Designing a nanobody against a bacterial DUF3795 domain-containing protein

The surface covered by this nanobody is largely helical, with exposed hydrophobic side chains interspersed with lysines and acidic residues. It belongs to a bacterial DUF3795 domain-containing protein, our target.

Target sequence: MKEMISFCGLTCHKCPIYLVTREKDSKKQRQIRAEIAQKINEIYKEKMKAEDITDCDGCKAEGARLFSGCKKCEIRKCAKGKAIENCAYCNEYPCGKLEKFFATDTEAKARLDVIRSRLI

Starting nanobody: QVQLVESGGGLVQPGGSLRLSCAASGFSLRIAESSWVRQAPGEGFEWVSSIDAGGGTEDGDSAKGRFTTSRDDAKNTLYLQMSNLQPEDTGVYYCATKFQFSPRPPFESWGQGTQVTVSS

Here is the predicted structure of the unmutated complex.
Amino acid sequence: MKEMISFCGLTCHKCPIYLVTREKDSKKQRQIRAEIAQKINEIYKEKMKAEDITDCDGCKAEGARLFSGCKKCEIRKCAKGKAIENCAYCNEYPCGKLEKFFATDTEAKARLDVIRSRLI
Amino acid sequence: QVQLVESGGGLVQPGGSLRLSCAASGFSLRIAESSWVRQAPGEGFEWVSSIDAGGGTEDGDSAKGRFTTSRDDAKNTLYLQMSNLQPEDTGVYYCATKFQFSPRPPFESWGQGTQVTVSS
């Protein structure tokens, strides 16, 4: 199992945007990207198109391929600026940015809590 | 609109087998993480298994060696093949889906469940 835990505790290896980047059939890839964009628009009232679902190699990947939502993420920017492996390594854990995020994703919190317990 | 409809439950003797289905509509299963979750009478929810957008599976302790989770993208249907069923497996089995399109909050949807009863 290849786990790819992001800075904030998300699992990039399960992310549909990461996974569709791995799709080798370009026609299928375009179809899945259209489906992702449509569902984002329905749930979050946005105006995305299939081409807005770009390549993503995960939020910790070194290189250029990062989805726009990850590029703008304040948690990612903070963790990268501190040169830490993920937010569980941060002295301020859990900070205000994380607390807001954890309110919507308790599984991400649980993952980082386990990691931090092994560090202390 | 997201809908999940479970079926295939019923009464079975110990040692028996059942195949549960979850028909999804309003989205493609290939853009979400889907799970089987069960609830025994008077108990809380227990995670049984999950399948990610790319088809990768994870099994809970109760499922290992006995249950197989699969997905048919053409039929947009999730399956749980259960074998060697025991009275402890009795409960309502739910299909649940989670959309995770970072940095957006996750969105979850659940079906109404299908009853599985294992009784001698």
């Amino acid at each position: 199992m290849k786990e790819m835990i992001s800075f904030c505790g998300l699992t990039c290896h399960k992310c549909p945007i990461y996974l569709v980047t791995r799709e080798k059939d370009s026609k299928k890839q375009r179809q899945i990207r259209a489906e992702i964009a449509q569902k984002i628009n329905e749930i979050y009232k946005e105006k995305m198109k299939a081409e807005d679902i770009t390549d993503c190699d995960g939020c910790k990947a070194e290189g250029a391929r990062l989805f726009s939502g990850c590029k703008k993420c304040e948690i990612r920017k903070c963790a990268k600026g501190k040169a830490i492996e993920n937010c569980a390594y941060c002295n301020e854990y859990p900070c205000g940015k994380l607390e807001k995020f954890f309110a919507t994703d308790t599984e991400a919190k649980a993952r980082l809590d386990v990691i931090r317990s092994r560090l202390i | 609109q997201v809908q999940l409809v479970e079926s295939g439950g019923g009464l079975v003797q110990p040692g028996g087998s059942l195949r549960l289905s979850c028909a999804a509509s309003g989205f493609s299963l290939r853009i979400a993480e889907s799970s089987w979750v069960r609830q025994a009478p008077g108990e809380g929810f227990e995670w049984v298994s999950s399948i990610d957008a790319g088809g990768g599976t994870e099994d809970g302790d109760s499922a290992k060696g006995r249950f197989t989770t699969s997905r048919d993208d053409a039929k947009n249907t999730l399956y749980l093949q259960m074998s060697n069923l025991q009275p402890e497996d009795t409960g309502v089995y739910y299909c649940a889906t989670k959309f995770q399109f970072s940095p957006r909050p996750p969105f979850e949807s659940w079906g109404q469940g299908t009853q599985v009863t294992v009784s001698s």

Numbering runs sequentially along each chain and follows no antibody scheme. All structures and effects on binding described here are computed predictions, not experimental observations.

At the start, the binder's CDR1 loop lies along the target helix bearing I32, E35, I36 and K39, while CDR2 meets target K14 and P16. CDR3 covers target I40, I43 and Y44 and extends to the target's acidic D105 and E107. Each round is compared with the reference, the best design so far, and its changes are carried forward only if they improve on it.

Round 1. I31→P, in CDR1, is predicted to weaken binding. The isoleucine rests against target E35, I36 and K39, whereas proline no longer reaches K39. Binder G26 also loses its backbone hydrogen bond to that lysine, and binder F99 and F101 shift their contacts. Proline restricts the backbone and lacks an amide hydrogen, so it may disturb how the loop sits on the helix.

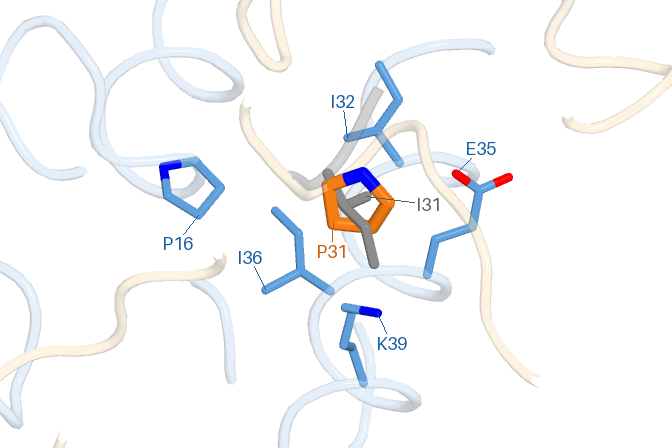
I31→P near target E35, I36 and K39, with the old side chain in gray, the new one in orange and target residues in blue. In every panel, a dashed line is a polar contact in that particular model; the text counts only contacts that most of the models share.

Round 2. G56→R, in CDR2, is predicted to be neutral. Glycine has no lasting contact with the target, and arginine reaches target M1. Chain ends are often mobile, which may be why touching this one earns nothing.

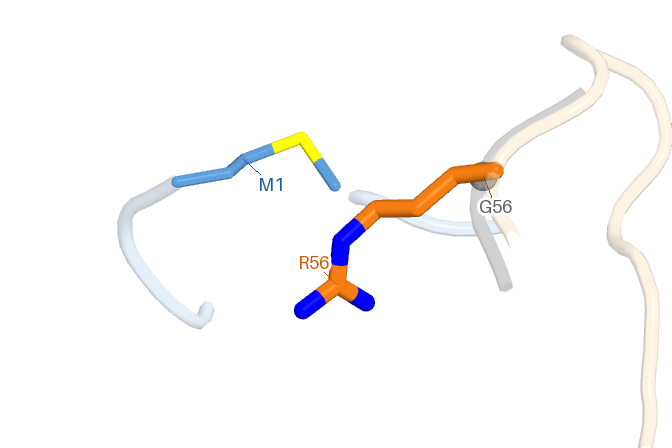
G56→R beside target M1.

Round 3. For R104→Y, in CDR3, the prediction is essentially unchanged binding. Arginine lies against target I40 and Y44 and forms a salt bridge with E46. Tyrosine keeps that packing, extends it to target E46 and M48, and replaces the salt bridge with a hydrogen bond. Elsewhere, binder K98 loses its salt bridge to target D105. Gains and losses appear to cancel.

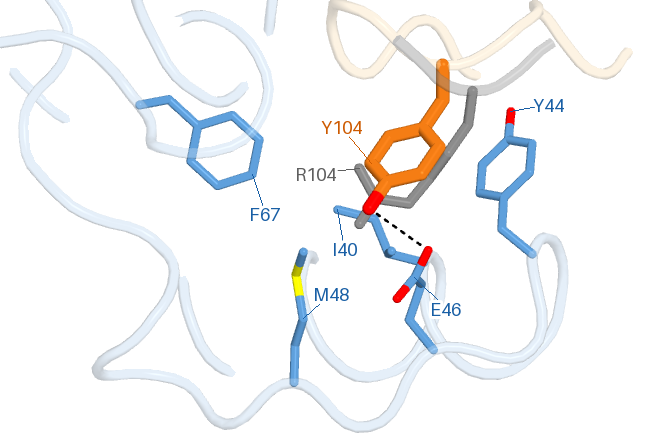
R104→Y among target I40, Y44, E46 and M48.

Round 4. F27→T/G54→L/R104→F/F107→L, spread over all three CDRs, is predicted to have a neutral effect. Binder L54 settles against target L19, and F104 gives up the salt bridge to lie among target I40, Y44, E46, M48 and F67. Binder T27 still only grazes target K39, and L107 keeps the contact with target I43. More hydrophobic contact does not automatically make a better design, although opposing effects could be hidden within the set.

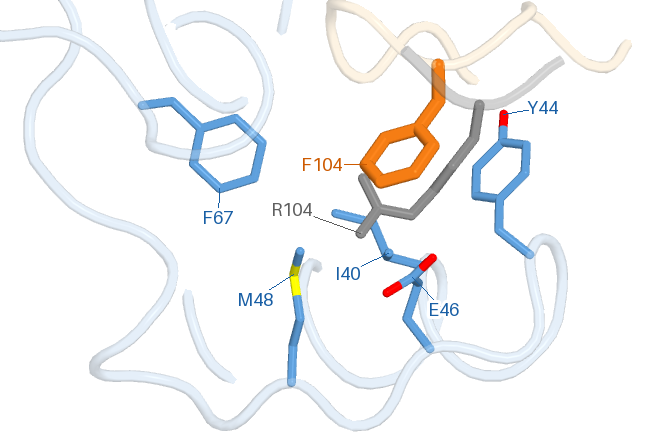
R104→F with target I40, Y44, E46, M48 and F67.

Round 5. G26→S/F99→L/F101→R/P103→R is predicted to impair binding severely. The variant cannot be placed reliably on the target, so its contacts are unknown. In the reference, CDR3 residue F99 touches target K39 and I43, and its neighbor F101 sits among target P16, I36, K39 and I40. Putting arginine into these mostly nonpolar surroundings, next to a lysine, is a plausible cause, but no single change can be blamed.

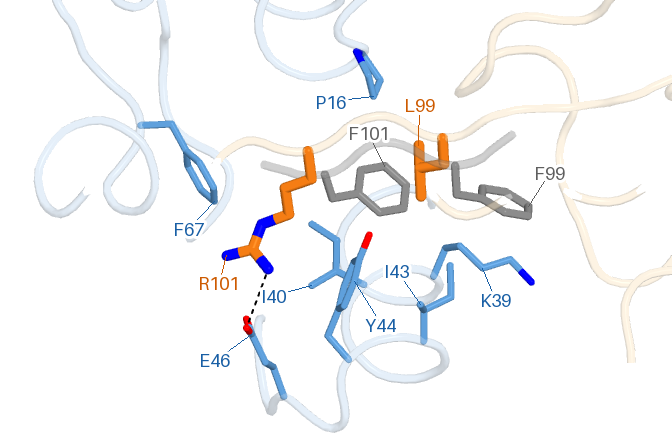
F101→R and F99→L with target P16, K39, I40 and I43.

Round 6. D52→W, in CDR2, is predicted to leave binding about where it was. Aspartate touches target K14, and tryptophan touches both K14 and H13. That such different side chains perform alike suggests a position with spare room and little influence.

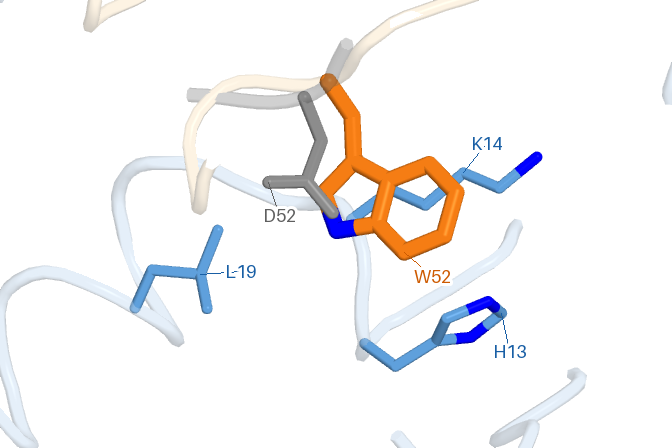
D52→W near target H13, K14 and L19.

Round 7. The CDR1 change S28→H is predicted to be neutral. Serine forms a hydrogen bond with target E35, while histidine simply leans against it. Either the new packing compensates, or the hydrogen bond is worth little in competition with water.

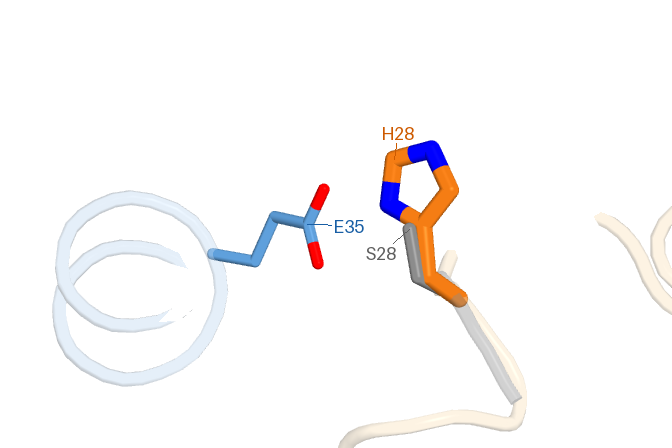
S28→H next to target E35.

Round 8. F107→H, in CDR3, is predicted neither to strengthen nor to weaken binding. Both rings rest on target I43, as leucine does in round 4. This contact does not seem to require phenylalanine in particular.

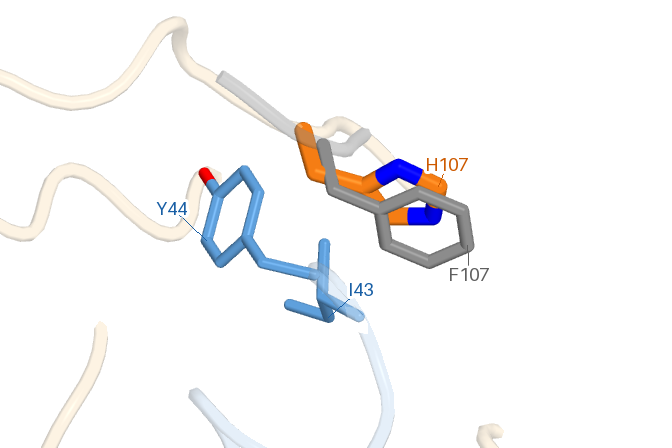
F107→H beside target I43 and Y44.

Round 9. With P106→I, also in CDR3, predicted binding stays about the same. The side chain's contact moves from target T104 to D105, and binder K98 loses its salt bridge to D105. The loop apparently manages without this proline's rigidity.

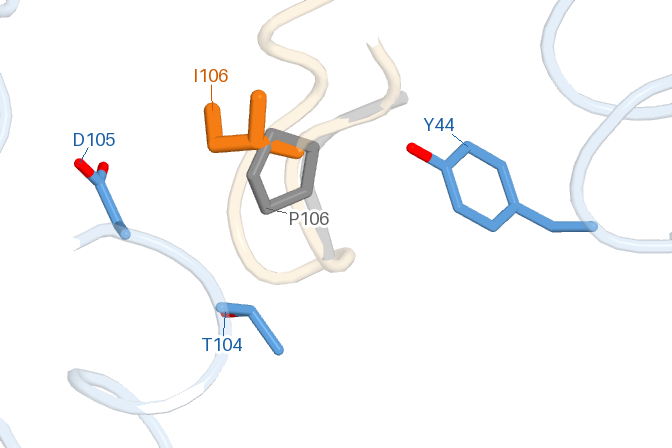
P106→I near target Y44, T104 and D105.

Round 10. F27→I/R30→K/D52→R/F101→W is predicted to be strongly deleterious, and the starting design remains the reference. No dependable model of the complex emerges, so we can reason only from the old contacts. Tryptophan may be too large for the space between target P16, I36 and I40, and binder R52 would bring positive charge close to target K14. Lysine at binder position 30 could also alter the salt bridge to target E35. These possibilities cannot be separated.

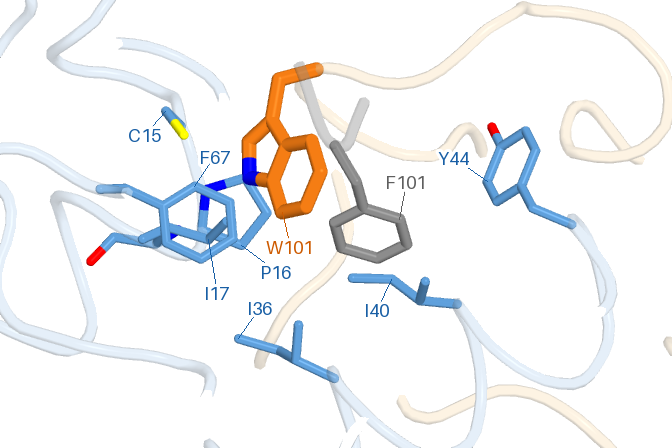
F101→W laid onto the reference pose, with target P16, I17, I36, I40 and F67.

Round 11. F101→V, in CDR3, is predicted to improve binding, and this variant becomes the reference. Phenylalanine contacts target P16, I36, K39 and I40. Valine keeps I40 and exchanges the others for target I17 and F67, while binder F99 now reaches I40 as well. A compact, branched side chain probably fits this hydrophobic patch more comfortably and lets its neighbor settle. That reading agrees with the poor results of the sets containing the larger arginine and tryptophan.

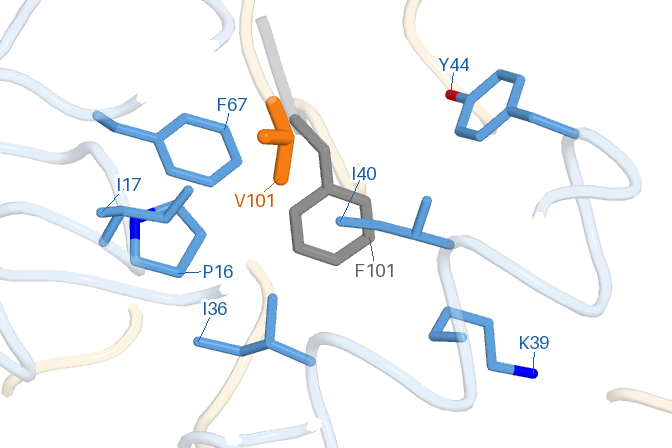
F101→V among target P16, I17, I36, I40 and F67.

Round 12. R30→F, in CDR1, is predicted to make little difference. Arginine lies against target I32 and pairs with E35, whereas phenylalanine touches both without a salt bridge. Nonpolar contact seems able to stand in for the charge pair.

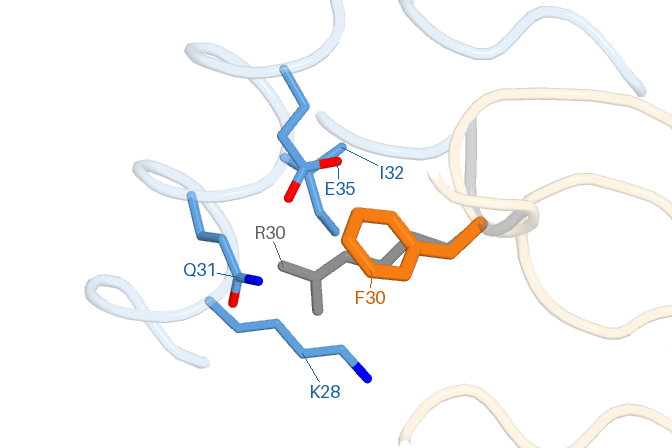
R30→F along target K28, Q31, I32 and E35.

Round 13. D52→K/G54→P/P103→F/R104→Y is predicted to diminish binding. Binder P54 touches target L19, F103 stays on target G69, and Y104 makes the contacts seen in round 3. However, binder K52 sits against target K14, whose salt bridge with binder E58 disappears, and binder V101 loses target F67. Repulsion between the lysines is a reasonable suspect, as is a proline replacing flexible glycine in CDR2, but neither is tested alone.

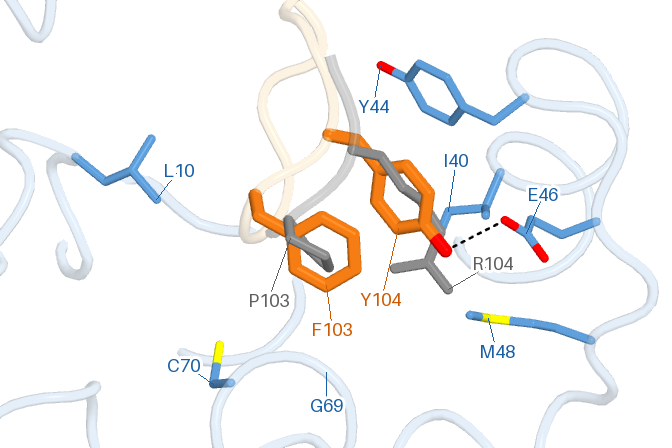
R104→Y and P103→F with target I40, Y44, E46 and G69.

Round 14. G26→Q/S28→R/I31→R/R104→Y is predicted to weaken binding greatly. Binder R31 forms a salt bridge with target E35 and touches I32, but abandons the isoleucine's packing against I36 and K39. Binder position 28 trades its hydrogen bond to target E35 for a backbone one to K39, F27 loses its contact with that lysine, and Q26 finds no stable partner. Since R104→Y is neutral alone in round 3, a displaced CDR1 is the likelier explanation.

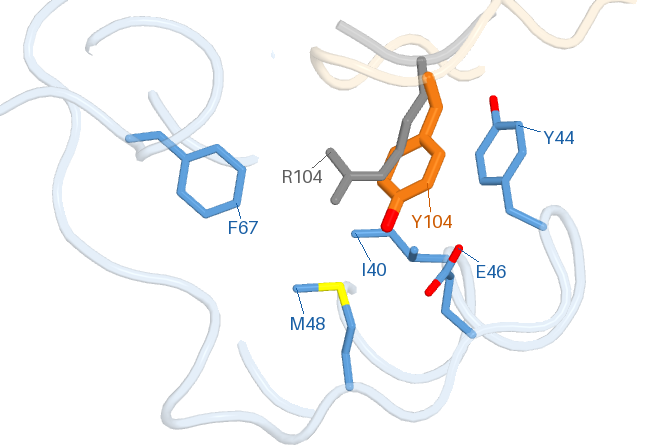
R104→Y with target I40, Y44, E46 and F67.

Round 15. G56→R, now tried in the design carrying V101, is again predicted to be neutral. Arginine reaches target M1 where glycine has no partner, and binder P106 picks up target D105. As in round 2, reaching the target's N terminus brings no evident advantage.

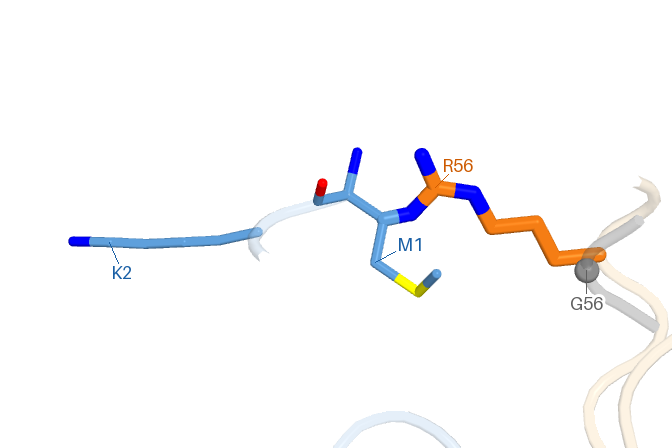
G56→R near target M1 and K2.

Round 16. The CDR2 change A53→Y is predicted to be deleterious. Alanine sits directly against target P16, while tyrosine leaves it for target L19 and I32. The close fit of a methyl group probably suits this spot better than a large ring that must find room elsewhere.

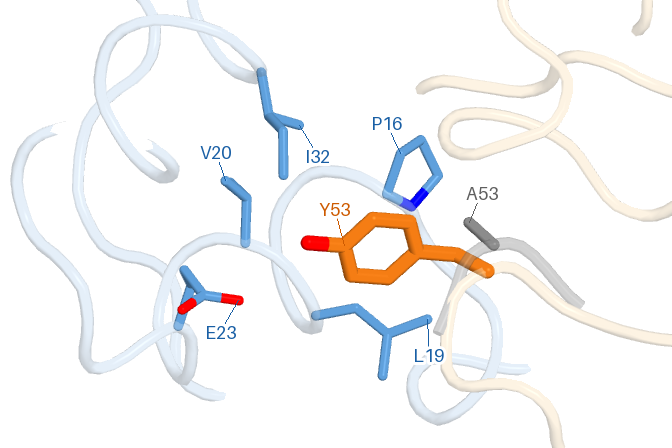
A53→Y with target P16, L19 and I32.

Round 17. Q100→K/P103→L/R104→Y/E108→Y, all in CDR3, is predicted to boost binding, and these changes join V101 in the reference. Binder Q100 touches target L10 and hydrogen-bonds to D105, whereas K100 forms a salt bridge with D105. Binder L103 exchanges target G69 for C73 and the target's own F101, and Y104 hydrogen-bonds to target E46. At binder position 108, a glutamate without a steady partner becomes a tyrosine that hydrogen-bonds to target E107. Better charge matching with this acidic region and added hydrophobic contact may both help, but the credit belongs to the set.

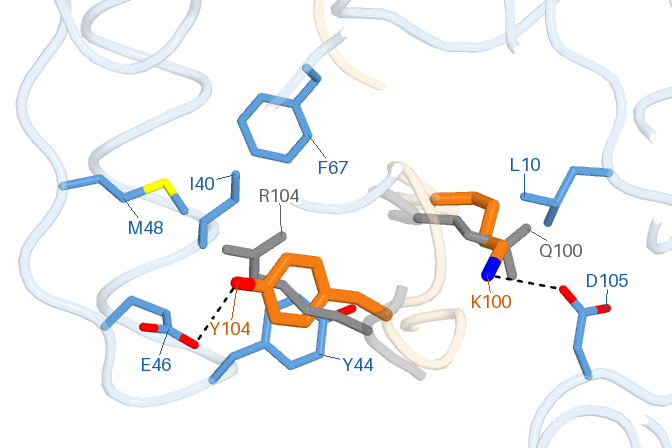
R104→Y and Q100→K with target L10, Y44, E46 and D105.

Round 18. G26→T/I31→Y/F99→M/F107→L is predicted to diminish binding sharply and is not kept. Binder Y31 leaves target E35, I36 and K39 for P16, L19 and I32. Binder M99 retains target K39 but loses I40, I43 and Y44, while T26 and L107 alter little locally. The salt bridges from binder R30 to target E35 and from binder E58 to target K14 also vanish, as does the contact of binder A53 with target P16. Positions 31 and 99 look the most responsible, though their effects are not isolated.

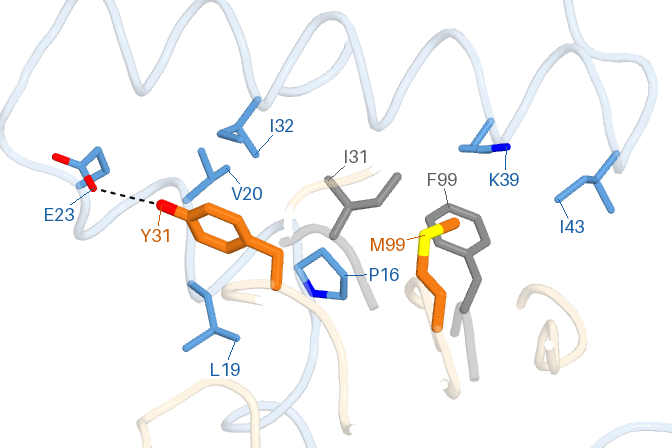
I31→Y and F99→M with target P16, L19, I32, K39 and I43.

The best design is that of round 17. It carries Q100→K/F101→V/P103→L/R104→Y/E108→Y and is predicted to bind far better than the starting nanobody, with a confidently modelled interface.

Final sequence: QVQLVESGGGLVQPGGSLRLSCAASGFSLRIAESSWVRQAPGEGFEWVSSIDAGGGTEDGDSAKGRFTTSRDDAKNTLYLQMSNLQPEDTGVYYCATKFKVSLYPPFYSWGQGTQVTVSS

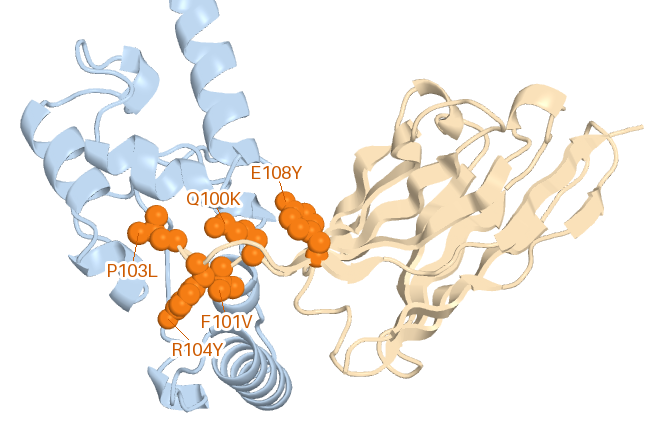
The final complex, with the target in pale blue, the binder in pale orange and side chains that differ from the start as orange spheres.

What does this target want from a binder? The predictions favor hydrophobic side chains of well-matched size at the center of the interface. Binder position 101 does better with compact valine than with phenylalanine, ending up against target P16, I17 and I40. Isoleucine at binder position 31 suits the target helix at E35, I36 and K39, and alanine at 53 suits target P16. Binder F99, which spans target K39, I40, I43 and Y44, also looks worth keeping, although it is only ever replaced alongside other changes.

Around this center, the predictions favor complementary charges and hydrogen bonds: binder E33 and E58 facing target K14, and binder K100, Y104 and Y108 facing target D105, E46 and E107, respectively. The support for those CDR3 residues, and for hydrophobic L103, applies to them as a group. Binder positions 28, 30, 52, 56, 104, 106 and 107 each accept a quite different side chain with little predicted effect.

The predictions argue against proline at binder position 31 and tyrosine at 53. Less directly, they also disfavor large or charged replacements at 31 and 101, and positive charge at 52 beside target K14.